Side-chain changes in a minibinder against a hemerythrin-like protein

The surface that the binder covers is a largely helical face of a hemerythrin-like domain-containing protein from an unclassified Chloroflexota bacterium. Leucine, phenylalanine and methionine side chains make part of this face nonpolar, and acidic and basic residues lie around them. The binder is a helical miniprotein of 73 residues.

The target, which may be one domain of the full protein, has this sequence: MADNLALINRVIEEHHNIRGNLKLVGDSVSDLEALFSLQKSRPDLILSSPEALSEKQNKLQQTLNYLDEGLKNHFGFEEKLLPPLFGEFLIKALILDHRAIKKQIDAVKSLVSDTKLEGLSQKELLSRKSQIQQKVENILQLVEDHAAREETILKMLKRALEEKS

The binder starts from this sequence: SLDELVDRVLARQSPNLSPATREIYRLALRVFFRYYGVDPLLDGRPSTKSEAERRRIWEEGKREIEEAERRAA

In silico complex, binder last:
Amino acid sequence: MADNLALINRVIEEHHNIRGNLKLVGDSVSDLEALFSLQKSRPDLILSSPEALSEKQNKLQQTLNYLDEGLKNHFGFEEKLLPPLFGEFLIKALILDHRAIKKQIDAVKSLVSDTKLEGLSQKELLSRKSQIQQKVENILQLVEDHAAREETILKMLKRALEEKS
Amino acid sequence: SLDELVDRVLARQSPNLSPATREIYRLALRVFFRYYGVDPLLDGRPSTKSEAERRRIWEEGKREIEEAERRAA
């Protein structure tokens, strides 16, 4: 690595972008949840038409795809460039986290893609909404916790490197 | 022991670290070996620990790392 401080700053900036994607996913599932809640309390309204549900589901799929691609690019960058800074065993820890996150996001993408929200009873819709919401919230928390662990280490290393110079 | 393993890793990998950087590295290695388990981490296997146990281990280690930072400042 030519500049460890620049590398650390780049990783922290990429975490900022990933948090933006987490927010987009979170907003998309909240929009879907809000549509379910309005349909439950006001079944006379057209707001939860099949087209409205499909649109919100498609948006959730789209934001999950953005998150997935951003994570894959970010994880690839880290696994290539962090080993000299982190050393053999800290990088092994990151790789284990990255594998767990990739597995979970694939599972959530499949759940959202395979779940049909049209033609269901109100009871079936509530069940499917709860399943999607829980799985999405779990992956958002998993990614945030991973980023926070990395940042704790990176900020300490950054401060120590700056003190040395 | 865990501390002996951590010391061997630091001596091999990072012999020229400042005392502050070395202590941060030591605490980070220690918490991650506890978090994943030494054998699972060395073997590249997932941890068998619960999420709750791993969160507790991380929060304890994070406090130690943050205290070390405050002493270095």

All structures and effects on binding described here are computed predictions, not laboratory measurements. Each round introduces one or more mutations into the parent sequence, meaning the best binder so far, and is judged against that parent.

Round 1. The binder receives Q to M at position 13 and Y to E at position 35, and predicted affinity falls sharply. In the first helix, Q13 hydrogen-bonds to the backbone of the target's F86, whereas methionine has no comparable polar group and only grazes the target's L157 and A160. In the second helix, E35 stays against the target's R149 but trades the tyrosine's hydrogen bond for a salt bridge. The binder's Y36 also loses its hydrogen bond to the target's D97, and the binder's R54 pairs with D97 while coming close to the like charge of R149. New salt bridges apparently do not offset the disruption, though neither mutation can be blamed alone.

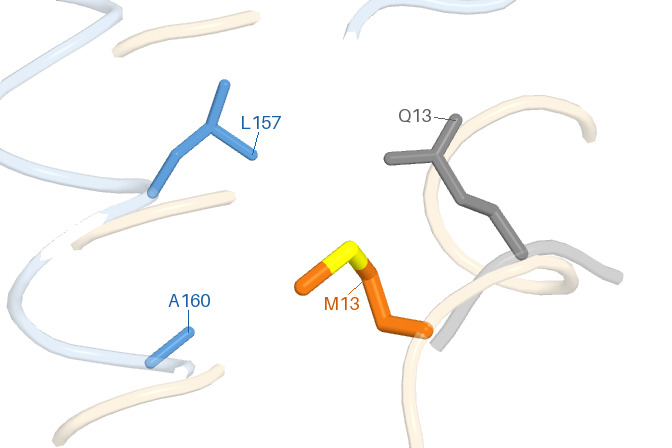
Q to M at position 13 near the target's L157 and A160, with the old binder laid onto the new pose, the old side chain gray, the new one orange and target residues blue. These views use one predicted model apiece and draw its polar contacts as dashes; the description keeps to bonds found in a majority of the models.

Round 2. With T to L at position 21, in the second helix, predicted binding is much weaker. The threonine has no persistent contact with the target in this parent, yet the leucine variant cannot be placed on the target with confidence. A larger, purely nonpolar side chain may fit poorly here, but the contacts do not explain the loss.

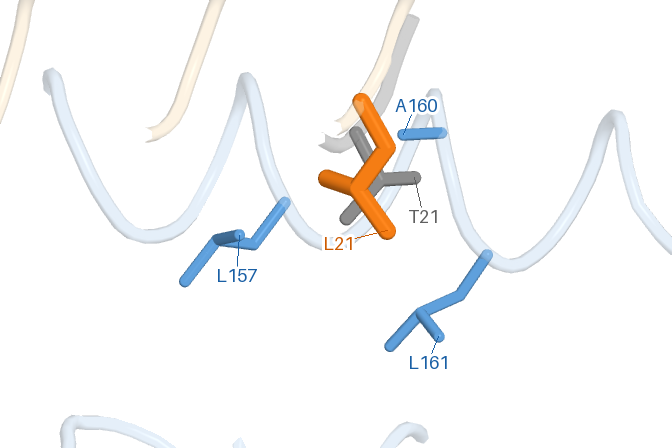
T to L at position 21, with the variant laid onto the earlier design's pose, near the target's L157, A160 and L161.

Round 3. Changing Y to M at position 25 is predicted to improve binding. The tyrosine, in the second helix, rests against the target's L157, while the methionine lies against the target's M156. A flexible, nonpolar side chain plausibly fits this hydrophobic patch better than a rigid ring with a hydroxyl. The interface also shifts: the binder's S14 reaches the target's K164, while its V9 leaves the target's F89 and its Q13 loses the hydrogen bond to F86. This variant becomes the parent sequence.

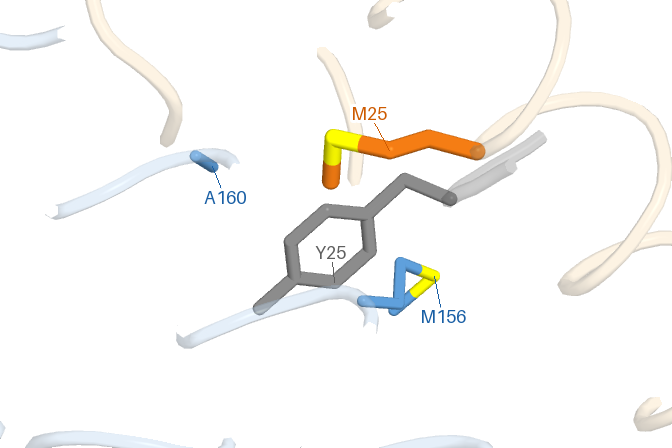
Y to M at position 25, with the old binder laid onto the new pose, beside the target's M156 and A160.

Round 4. After P to Y at position 40, in the third helix, predicted binding is essentially unchanged. Proline only brushes the target's L96, whereas tyrosine lies against the target's K92 and L96 and hydrogen-bonds to the K92 backbone. Nearby, the binder's Y36 gains contact with L96, and its L41 moves from K92 to the target's F89. These added and rearranged contacts bring no clear benefit, and the mutation is not kept.

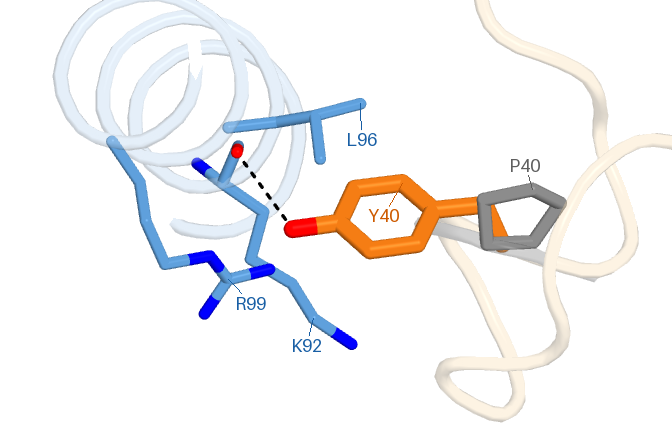
P to Y at position 40, with the target's K92, L96 and R99.

Round 5. The mutation N to H at position 16 leaves predicted affinity about where it was. This residue is in the loop after the binder's first helix, and neither side chain engages the target consistently, which probably explains the indifference. The parent sequence stays.

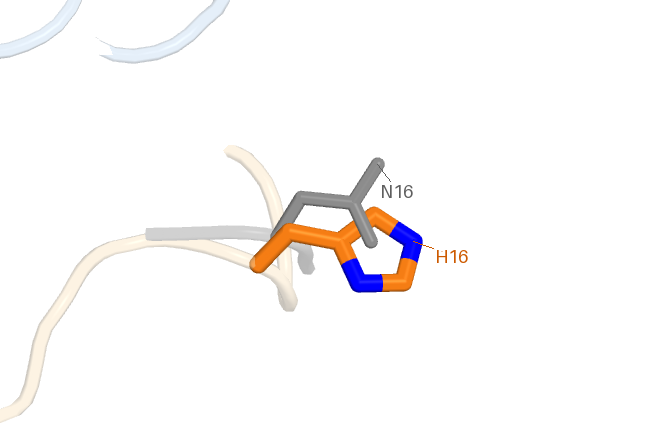
N to H at position 16, with no target residue close enough to be drawn.

Round 6. A variant with I to A at position 24 and Y to W at position 35, both in the second helix, is expected to be a weaker binder. Alanine gives up the isoleucine's faint contact with the target's R159. Tryptophan still lies against the target's R149, but it lacks the tyrosine hydroxyl, and the hydrogen bond disappears, as does the one from the binder's Y36 to the same arginine. As in round 1, replacing Y35 accompanies the loss of a Y36 hydrogen bond, which suggests that the tyrosines work together. The alanine may also contribute to the decline.

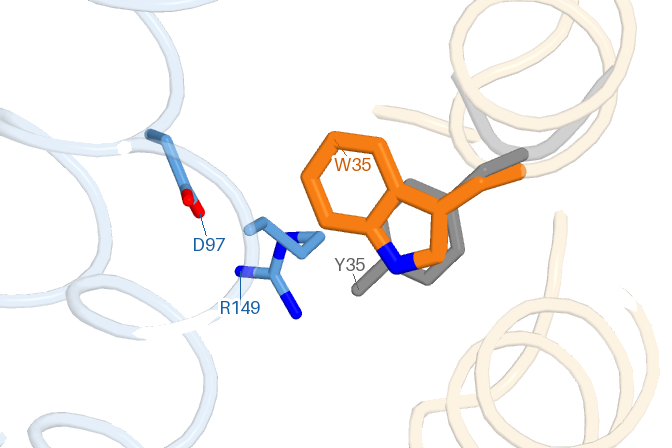
Y to W at position 35, with the target's D97 and R149.

Round 7. Introducing L to Y at position 17 greatly reduces predicted binding. In this binder loop, both leucine and tyrosine sit against the target's A160, and the variant even adds a contact between the binder's A28 and the target's M156. The contacts therefore do not account for the result. One possibility is that the loop accommodates leucine more easily than a long aromatic side chain.

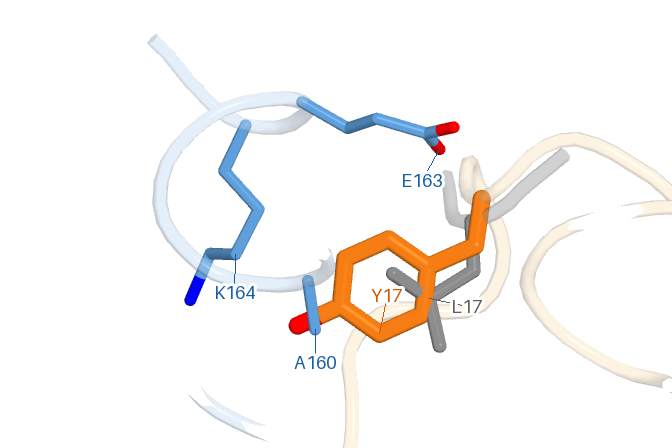
L to Y at position 17, near the target's A160, E163 and K164.

Round 8. When the binder takes L to P at position 29, predicted affinity falls steeply. In the parent, this leucine projects from the second helix onto the target's M156, while the proline variant has no reliable bound arrangement. Proline lacks the backbone NH that a helix needs for hydrogen bonding, so it probably distorts this helix as well as removing a hydrophobic contact.

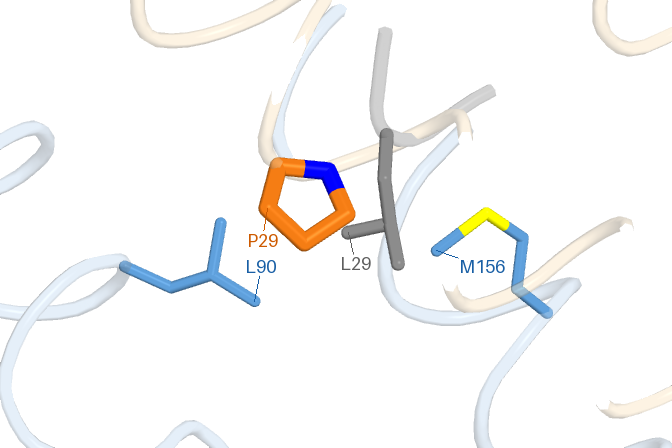
L to P at position 29, with the target's L90 and M156.

Round 9. Three mutations enter together, T to H at position 21, P to Y at position 40 and E to R at position 59, and predicted binding is stronger. In the current parent, T21 touches and hydrogen-bonds to the target's R159 and E163. Histidine keeps the contact with R159 and the bond to E163, as suits a polar ring beside charged residues. Y40 makes the same contacts as in round 4, and position 59, in the fourth helix, stays clear of the target with either residue. The binder's Q13 regains its bond to the target's F86 backbone and its V9 returns to F89, although the binder's S14, S18 and F32 each lose an interaction. Since Y40 is neutral alone, H21 is a plausible contributor, but its effect is not isolated. All three mutations are carried forward.

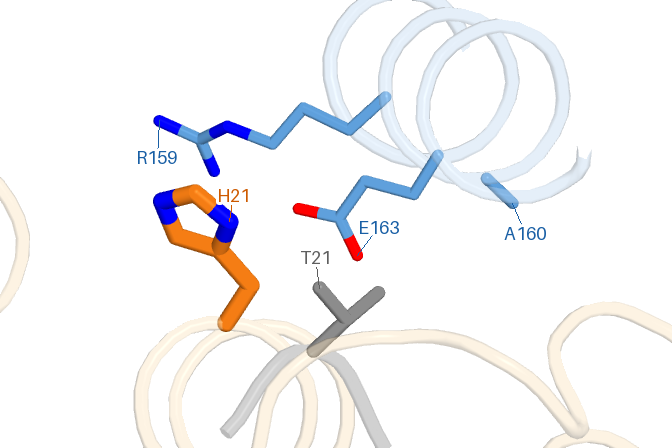
T to H at position 21, beside the target's R159, A160 and E163.

Round 10. The combination of R to S at position 12, Q to M at position 13 and H to E at position 21 is predicted to impair binding severely. No dependable complex emerges, so only the parent's contacts can guide interpretation. There, R12 skims the target's F86, G87 and E88, Q13 hydrogen-bonds to the backbone of the target's L85 and F86, and H21 bonds to the target's E163. Methionine cannot replace the glutamine's bonds, and glutamate would bring a negative charge near E163. Either could be harmful, and the shorter serine cannot be excluded.

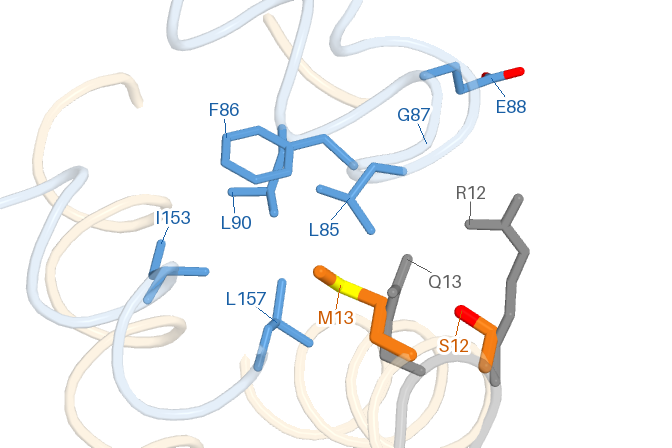
Q to M at position 13 and R to S at position 12, with target residues including L85, F86, G87, E88 and L157.

Round 11. With Q to H at position 13 and S to A at position 14, predicted affinity rises. Histidine preserves the glutamine's hydrogen bonds to the backbone of the target's L85 and F86 and its contact with L157, and also rests against F86. Unlike methionine, it appears to meet both the polar and the nonpolar demands of this site. The loop residue at position 14 only grazes the target's A160 before and after, while the binder's L17 gains contact with the target's E163. The contacts point toward H13, but the two mutations are not tested separately. Both enter the parent sequence.

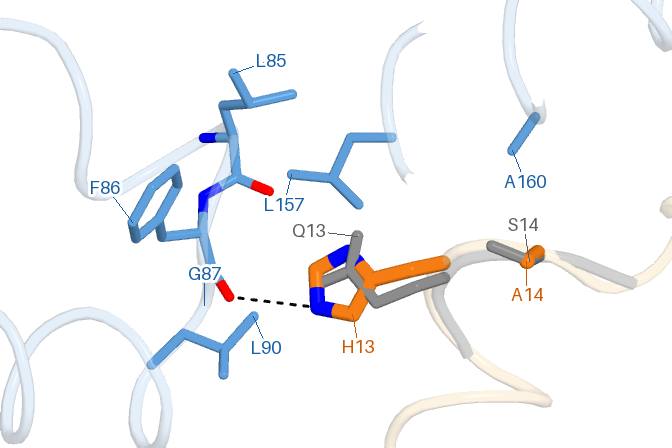
Q to H at position 13 and S to A at position 14, with target residues including L85, F86, L157 and A160.

Round 12. Pairing R to K at position 8 with Y to H at position 36 gives weaker predicted binding. In the first helix, lysine lies against the target's F89 just as arginine does. The larger change is in the second helix, where Y36 touches the target's A93, L96, D97 and R149 and hydrogen-bonds to the last two. The shorter histidine keeps only the contacts with A93 and D97, without the bonds. Hydrogen bonds from the binder's Y40 to the target's K92 and from its R55 to the target's N138 also vanish. New nonpolar contacts by the binder's V9 and F32 do not appear to compensate, and losing the tyrosine is the likelier, though unproven, cause.

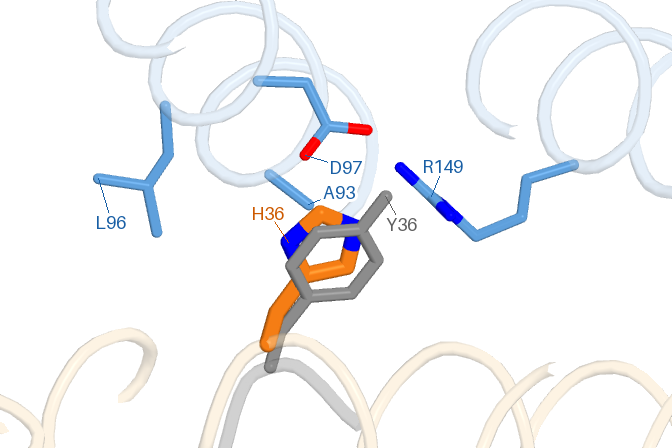
Y to H at position 36, with the target's A93, L96, D97 and R149.

Round 13. Predicted binding is much the same after K to L at position 49. This binder loop residue makes no lasting contact with the target in either form, so exchanging a charge for a hydrophobic group probably has little to act on. The lysine is retained.

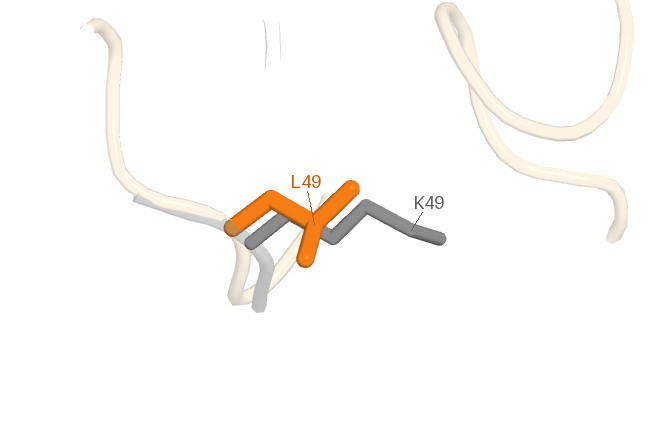
K to L at position 49, where no target residue is near enough to be shown.

Round 14. Together, N to H at position 16 and A to R at position 20 have no clear effect on predicted affinity. In this parent, N16 lightly touches the target's E163 and K164, and histidine settles against K164. Position 20, in the second helix, does not engage the target as alanine or arginine. Neither mutation is adopted.

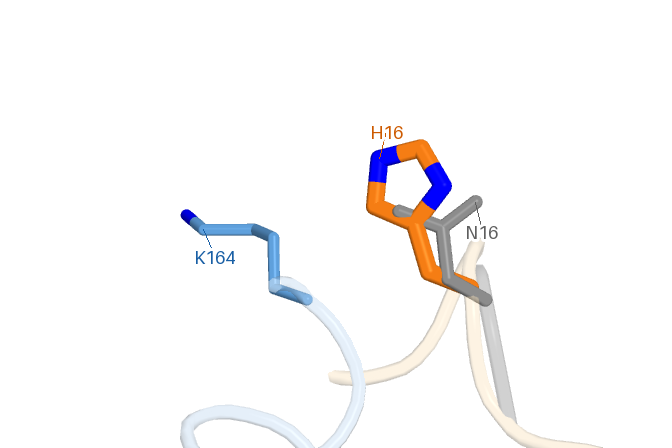
N to H at position 16, next to the target's K164.

Round 15. On its own, N to H at position 16 again leaves predicted binding unchanged. The histidine makes the same contact with the target's K164, which seems too peripheral to matter. The similar result also suggests that R20 was not masking a gain in round 14.

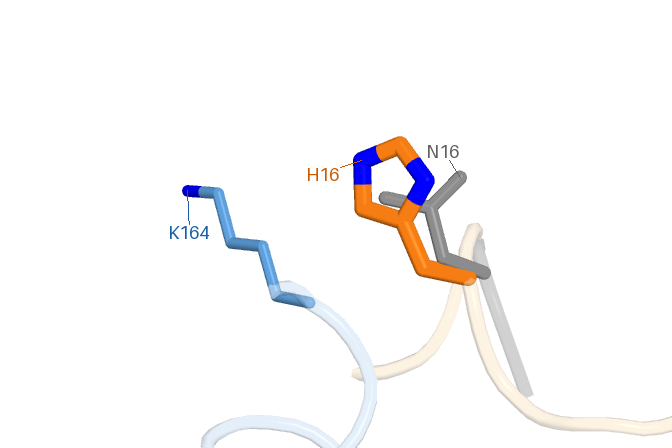
The target's K164 alongside N to H at position 16.

Round 16. The binder carrying N to H at position 16 and R to E at position 34 is expected to bind about as well as its parent. H16 once more meets the target's K164. Position 34, in the second helix, has no regular contact with the target, which may be why reversing its charge is tolerated. The parent sequence is kept.

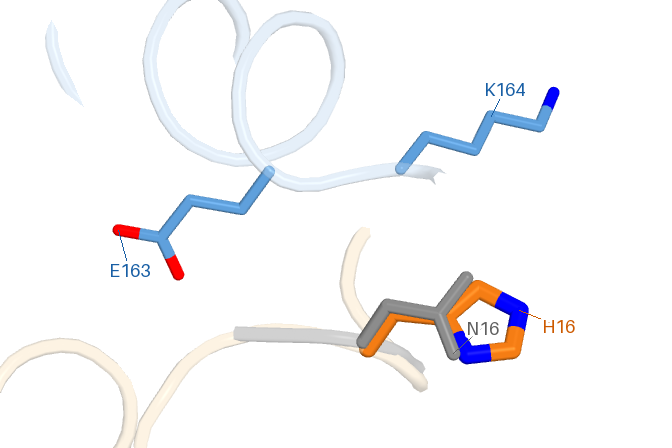
N to H at position 16, with the target's E163 and K164.

The best design overall is that of round 11. It has a confidently modelled interface and is expected to be a much stronger binder than the starting design. It carries H13, A14, H21, M25, Y40 and R59.

Its sequence is: SLDELVDRVLARHAPNLSPAHREIMRLALRVFFRYYGVDYLLDGRPSTKSEAERRRIWREGKREIEEAERRAA

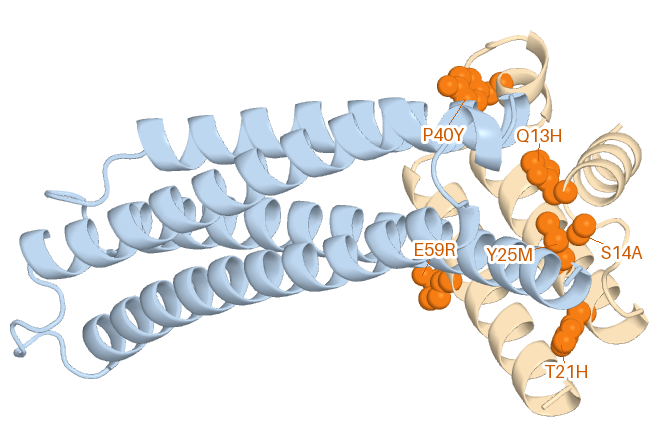
The whole final complex, with the target pale blue, the binder pale orange and the side chains that differ from the start as orange spheres.

The predictions favor a binder that covers this target's hydrophobic patches while satisfying the polar groups beside them. On the binder, that means methionine at position 25 against the target's M156, leucine at position 17 against A160, and leucine at position 29 in an intact second helix. Position 13 appears to need a side chain that can hydrogen-bond to the backbone of the target's L85 and F86, and position 21 a polar one compatible with the target's R159 and E163; the best design has histidine at both. Tyrosines are favored at positions 35 and 36, where they bond to the target's R149 and, from position 36, to D97. Supporting contacts come from the binder's L5, R8 and L42 at the target's F89, its F32 and W58 around R149, and its E69 in salt bridges with K155 and R159.

The models argue against leucine at binder position 21, tyrosine at 17 and proline at 29. Methionine at 13, glutamate at 21 and replacements of Y35 or Y36 are also disfavored, though only on the evidence of combined mutations. The changes tried at positions 16, 20, 34 and 49, at the edge of the interface or away from it, offer no predicted gain.